Student: The target is antibiotic biosynthesis monooxygenase from Actinomycetota: MTTADSPLAVALVVRLVAKPDKADEVSNFLTDALRLANQEQGTVVWFALRTDMTTFWIVDAFPSNAERQAHLEGAIASSLLANADLLFDEPLEILQADVVAAKVPR

The starting nanobody is: EVQLVESGGRLVRTGGSLRLSCAASGSTSSIKVMGWFRQAPGKEREVVALITPASDGTWHADFVKGRFTISRDNAKNTVYLQMNSLKPEDTAVYYCAAFDFERLFAYWGQGTQVTVSS

This is the structural model for those sequences.
């Protein structure tokens, strides 16, 4: 049995705070964004999470800075910024992180 | 400090073609992604096409189905949207956008109206 191929090295943690009357629209936006994430070969891990009625997170991970940068400059990030005033109560919060440890399916 | 000026929007007939231009000026050295969005009355802004640093350099939304083509003239600092086989559903205000992902900031033009009639 082989071990993991490439280590995940870097990540993004994105916090999204929806306007109360736009929370379902944000949920739908993130659901639809999965199609875009699946087209990104370098986006190895991608989660869209909802922690309460209006707070959402995108957590994703990449093999290197190059793949993370390509994701940041892609259609998902562009569409989030383009619709931020419509959808969100707070400015987007994007944290760039190093992956300290990861367990993913073999 | 980036300024975007769109031009080229007008009334055209169904099946017609139109080319939009977006000239960028100001402090553009940190701008890596530019593109076109559109907004019909009562709807969200939707992404139409992007010029990106990725290896293919462009991205187009599915709903334009090869009818629209984004391109860039780096010497003129200008992005274009070639729009072919126009449909009434393409009627919208088209906005040019430029993205500074280091600062998480988007610059917008004032928009240019495209109207497609029968």

Tutor: Every structure and outcome here comes from computational prediction, not from an assay.

Student: What is the expected affinity change for F to Y at position 99 with L to G at position 104?

Tutor: A decrease, so the starting design remains the baseline. In its CDR3, F99 rests against target S78 and L81, and L104 against target I94. The candidate cannot be placed reliably, so either the added hydroxyl or the lost leucine could be responsible.

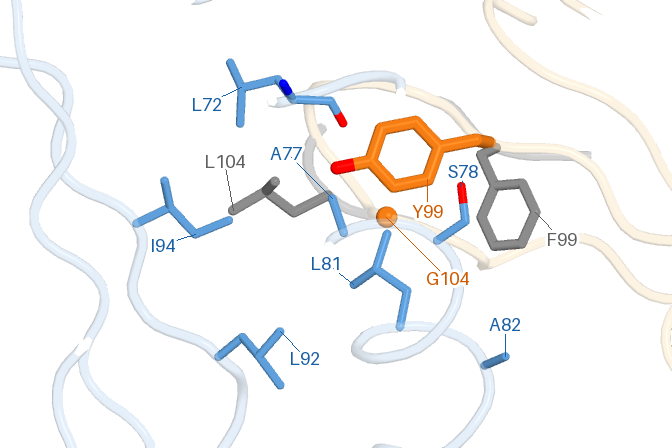
F to Y at position 99 and L to G at position 104, overlaid on the baseline pose, with old side chains gray, new ones orange and target residues, including S78, L81 and I94, blue. Throughout, dashed lines are the polar contacts of just the one model drawn; the text goes by what most predictions agree on, which may be fewer bonds.

Student: Should V to T at position 33 with F to L at position 99 keep, gain or lose binding?

Tutor: It is predicted to keep it, and the baseline stays. In CDR1, threonine only grazes target E73, which valine lies against. Leucine at 99 still meets target S78 and L81, suggesting that a nonpolar side chain can serve without a ring.

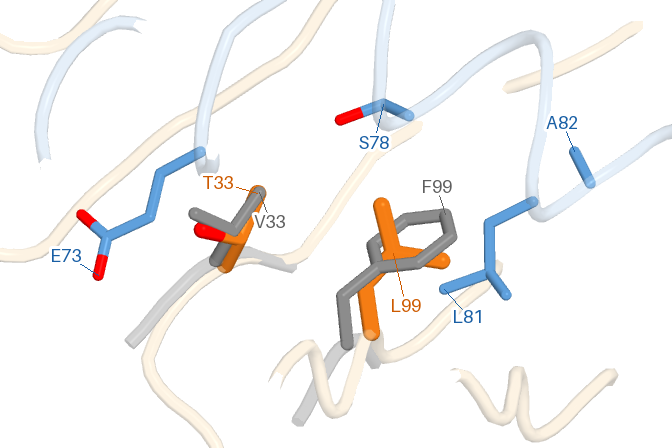
V to T at position 33 and F to L at position 99, near target E73, S78 and L81.

Student: Which way does affinity move with L to Y at position 50 and T to N at position 52?

Tutor: Downward, in the prediction. In CDR2, L50 sits against the target's helical A75 and S78, while T52 brushes target E73. Tyrosine may be too bulky, but with two mutations and an uncertain pose, that is conjecture.

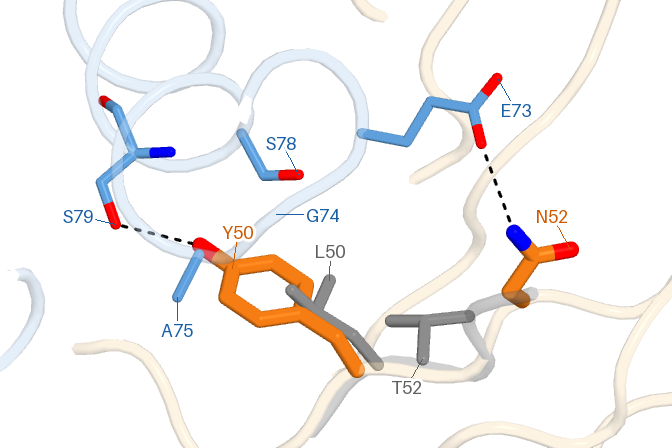
L to Y at position 50 and T to N at position 52, near target E73, A75 and S78.

Student: Does L to S at position 50 with F to R at position 105 retain, exceed or fall short of the baseline's binding?

Tutor: It is predicted to fall far short, with no dependable pose. Small, polar serine probably cannot replace leucine against target A75 and S78. F105 in CDR3 only skims target L81, though arginine there may also contribute.

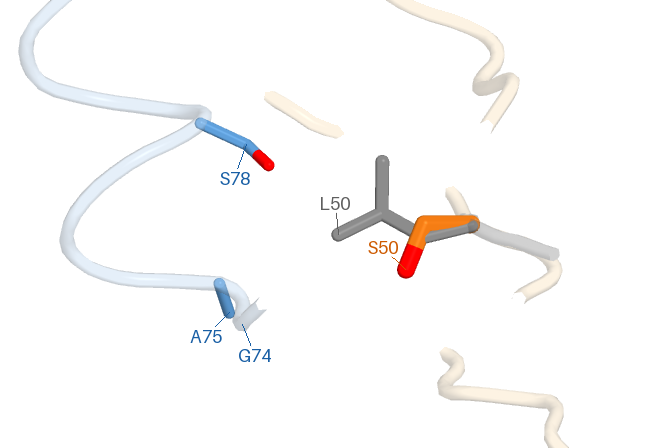
L to S at position 50, overlaid on the baseline pose beside target A75 and S78.

Student: Does L to Y at position 104 raise binding?

Tutor: It doesn't; predicted binding is flat, so leucine stays. Both side chains reach target I94, which suggests room for a ring. Framework F37 gains contact with target S79, without evident benefit.

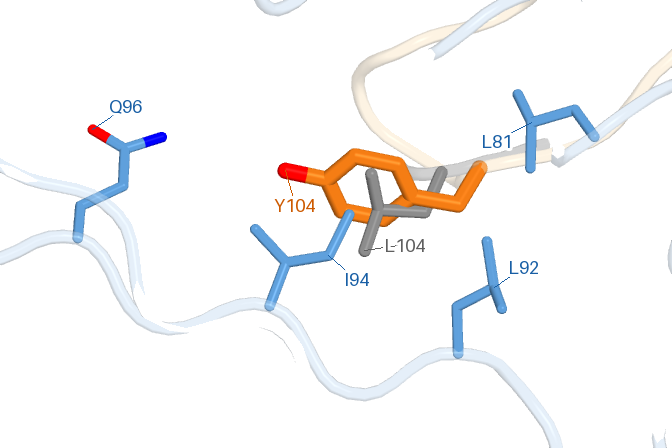
L to Y at position 104, near target L81, L92 and I94.

Student: What affinity change is expected from K to S at position 32 with F to K at position 105?

Tutor: An increase, and this becomes the baseline. Serine in CDR1 touches target E73 more lightly than lysine does, position 105 remains at the fringe of target L81, and binder F101 loses its contact with E73. These contacts don't explain the gain, and neither mutation can take sole credit.

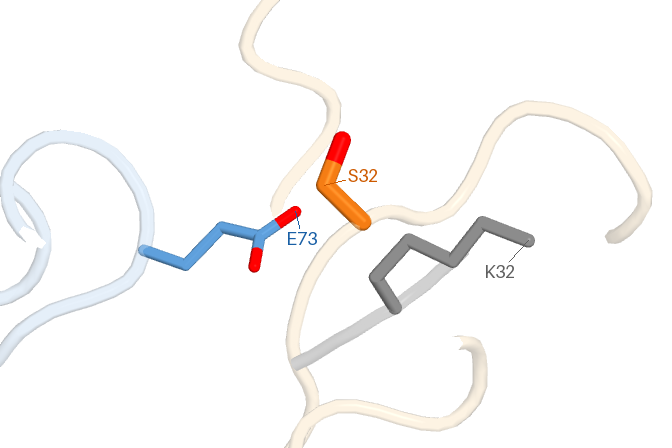
K to S at position 32, beside target E73.

Student: Is L to N at position 50 likely to keep, gain or lose binding?

Tutor: It is predicted to lose a great deal. Leucine's fit against target A75 and S78 gives way to an uncertain pose. Asparagine is similar in size but polar, so this lone mutation suggests the spot needs a hydrophobic side chain.

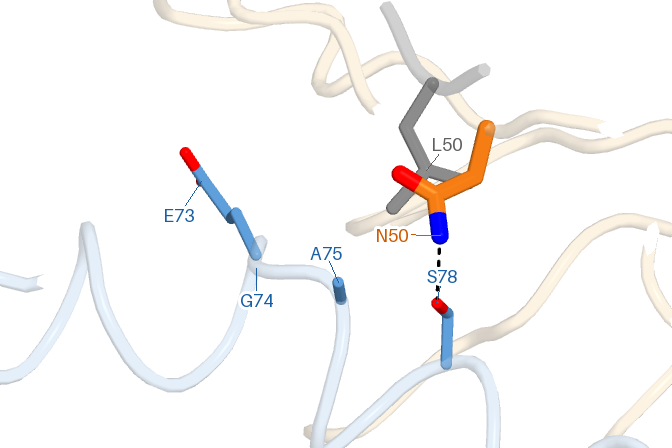
L to N at position 50, near target A75 and S78.

Student: Where does affinity move with K to V at position 105?

Tutor: Nowhere much in the prediction, so lysine stays. Both residues merely graze target L81, and the positive charge appears dispensable.

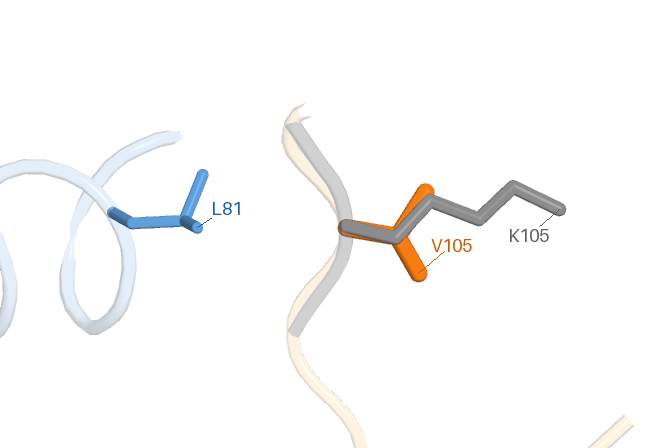
K to V at position 105, beside target L81.

Student: How does L to K at position 50 with K to N at position 105 compare with the baseline?

Tutor: Its predicted binding falls far short, and its placement is unreliable. Position 105 hardly meets target L81 and tolerates valine, so the likelier cause is putting a charge where leucine covers target A75 and S78.

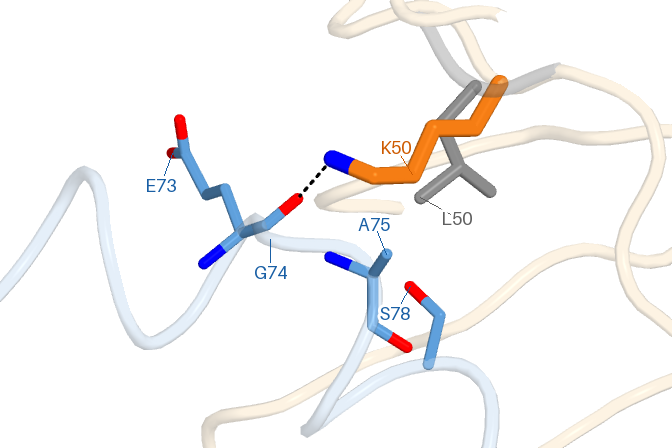
L to K at position 50, near target A75 and S78.

Student: Does T to G at position 52 with F to H at position 99 raise binding?

Tutor: It doesn't; it sharply lowers predicted binding and leaves no trustworthy pose. Baseline F99 lies across target S78, L81 and A82, a mostly nonpolar patch that may suit histidine poorly. Glycine could also loosen CDR2 where T52 brushes target E73.

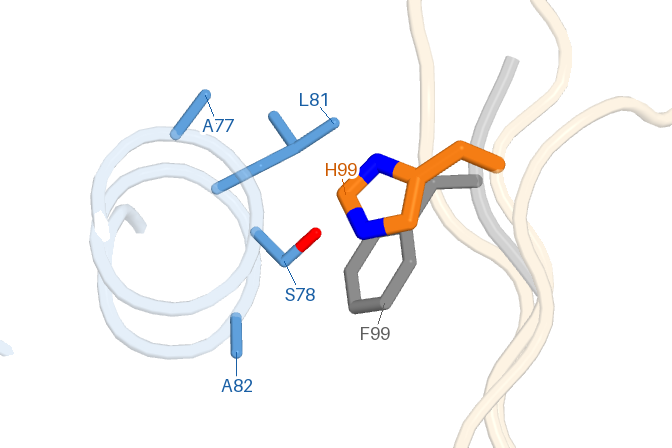
F to H at position 99, overlaid on the baseline pose near target S78, L81 and A82.

Student: What is the expected change for S to R at position 32 with V to I at position 33?

Tutor: A large decrease. Arginine turns serine's faint contact with target E73 into a salt bridge, and isoleucine rests on E73 as valine does. The contacts don't account for the loss, but they show that a modelled salt bridge guarantees no gain.

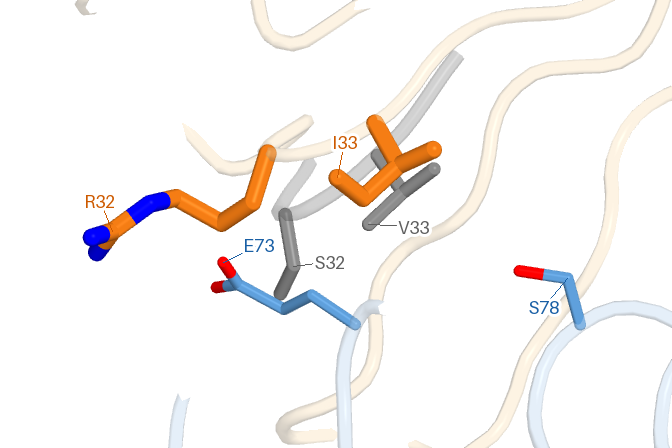
S to R at position 32 and V to I at position 33, near target E73 and S78.

Student: Should F to Y at position 99 with L to P at position 104 keep, gain or lose binding?

Tutor: It is expected to lose heavily, and no clear pose emerges. In the baseline, F99 covers target S78, L81 and A82, while L104 skims target L81, L92 and I94. Proline may distort CDR3, or tyrosine's hydroxyl may fit badly. Both candidates with Y99 also alter 104, so the causes remain entangled.

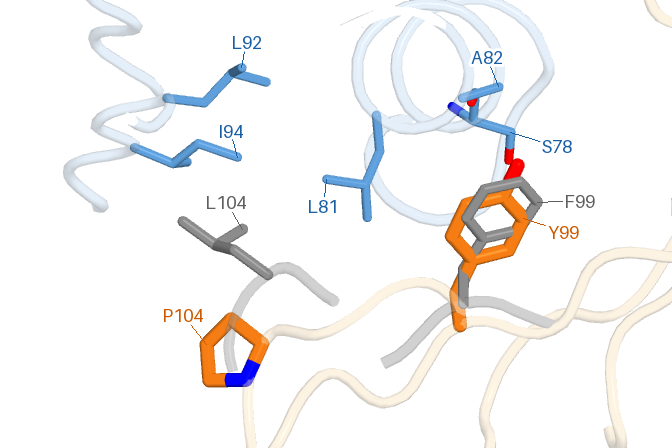
F to Y at position 99 and L to P at position 104, overlaid on the baseline pose near target S78, L81 and I94.

Student: Which direction does affinity take with S to G at position 32?

Tutor: Downward, as modelled. The light touch on target E73 disappears, and binder F37 loses contact with target S78. Glycine's flexibility may unsettle CDR1.

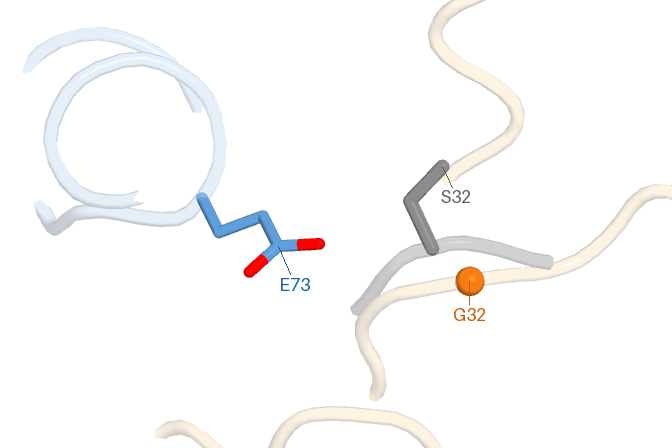
S to G at position 32, beside target E73.

Student: Does T to I at position 28 with G to R at position 57 match, exceed or fall short of the baseline?

Tutor: Its predicted binding exceeds it, and both mutations carry forward. Neither 28 in CDR1 nor 57 in CDR2 holds a consistent target contact before or after, while binder F37 and W59 lose contact with target S78 and L36, respectively. The contacts leave this gain unexplained.

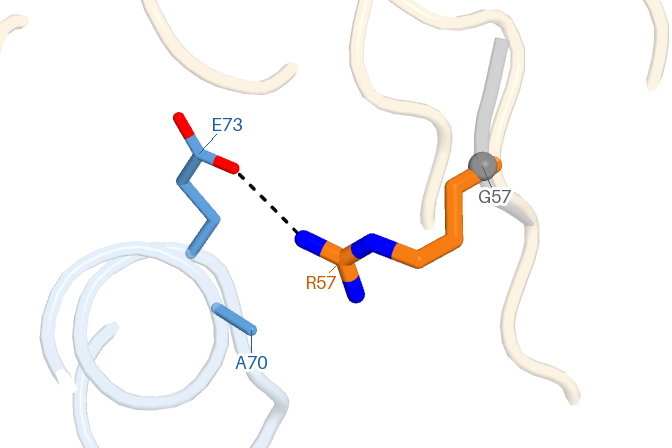
G to R at position 57, near target A70 and E73.

Student: Does T to A at position 52 raise binding?

Tutor: It does in the prediction, giving a new baseline. Alanine settles against target E73, which threonine only brushes, and binder S55 gains a hydrogen bond to that glutamate. The smaller side chain may let CDR2 sit closer.

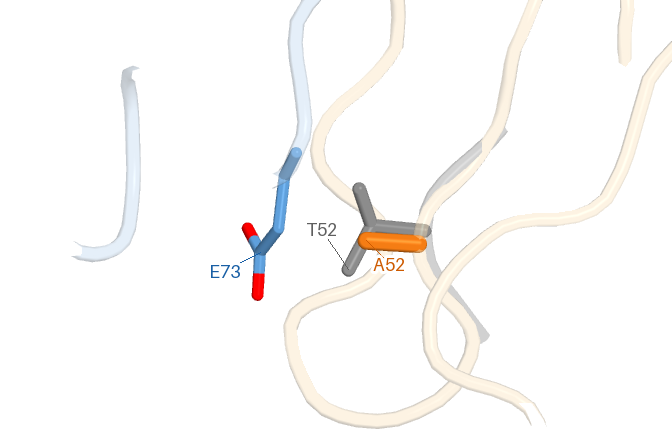
T to A at position 52, beside target E73.

Student: What affinity change is expected for L to R at position 50?

Tutor: A large decrease. Arginine contacts target G74 and A75 instead of A75 and S78. Binder W59 comes off A75, and hydrogen bonds vanish from binder S55 to target E73 and from binder D62 to target Q39. The long, charged side chain seems to disturb the surrounding interface.

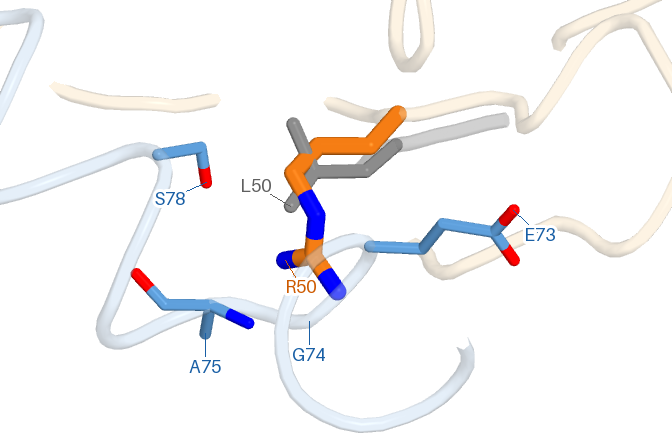
L to R at position 50, near target G74, A75 and S78.

Student: Which design is best overall?

Tutor: The one combining T to I at position 28, K to S at position 32, T to A at position 52, G to R at position 57 and F to K at position 105. Its interface is confidently modelled, and its predicted binding is far better than the start's: EVQLVESGGRLVRTGGSLRLSCAASGSISSISVMGWFRQAPGKEREVVALIAPASDRTWHADFVKGRFTISRDNAKNTVYLQMNSLKPEDTAVYYCAAFDFERLKAYWGQGTQVTVSS

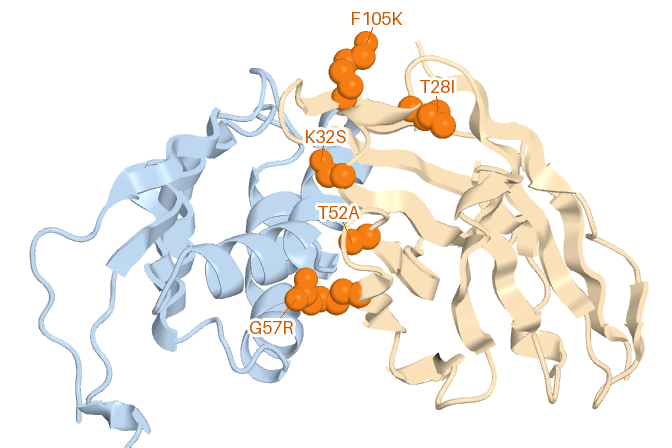
The whole final complex, with the target pale blue, the binder pale orange and side chains that differ from the start as orange spheres.

Student: What does this target want from a binder?

Tutor: The predictions favor nonpolar side chains over its helical surface. Binder L50, on target A75 and S78, is the clearest case, since every candidate replacing it fares worse. Position 99 suits phenylalanine or leucine against target S78 and L81, and 104 suits leucine or tyrosine against target I94. Binder F37, W59, F101 and W108 extend this surface, though no candidate varies them.

Polar contacts complete the best model. Binder R57 forms a salt bridge with target E73 there, S55 hydrogen-bonds to the same glutamate, and a small alanine at 52 fits beside it. Binder D62 pairs with target R35 and Q39.

The predictions argue against polar or charged residues at binder position 50 and glycine at 32. With less certainty, because the mutations come in pairs, they also disfavor tyrosine at 50, histidine or tyrosine at 99, glycine or proline at 104, and arginine at 32 alongside isoleucine at 33.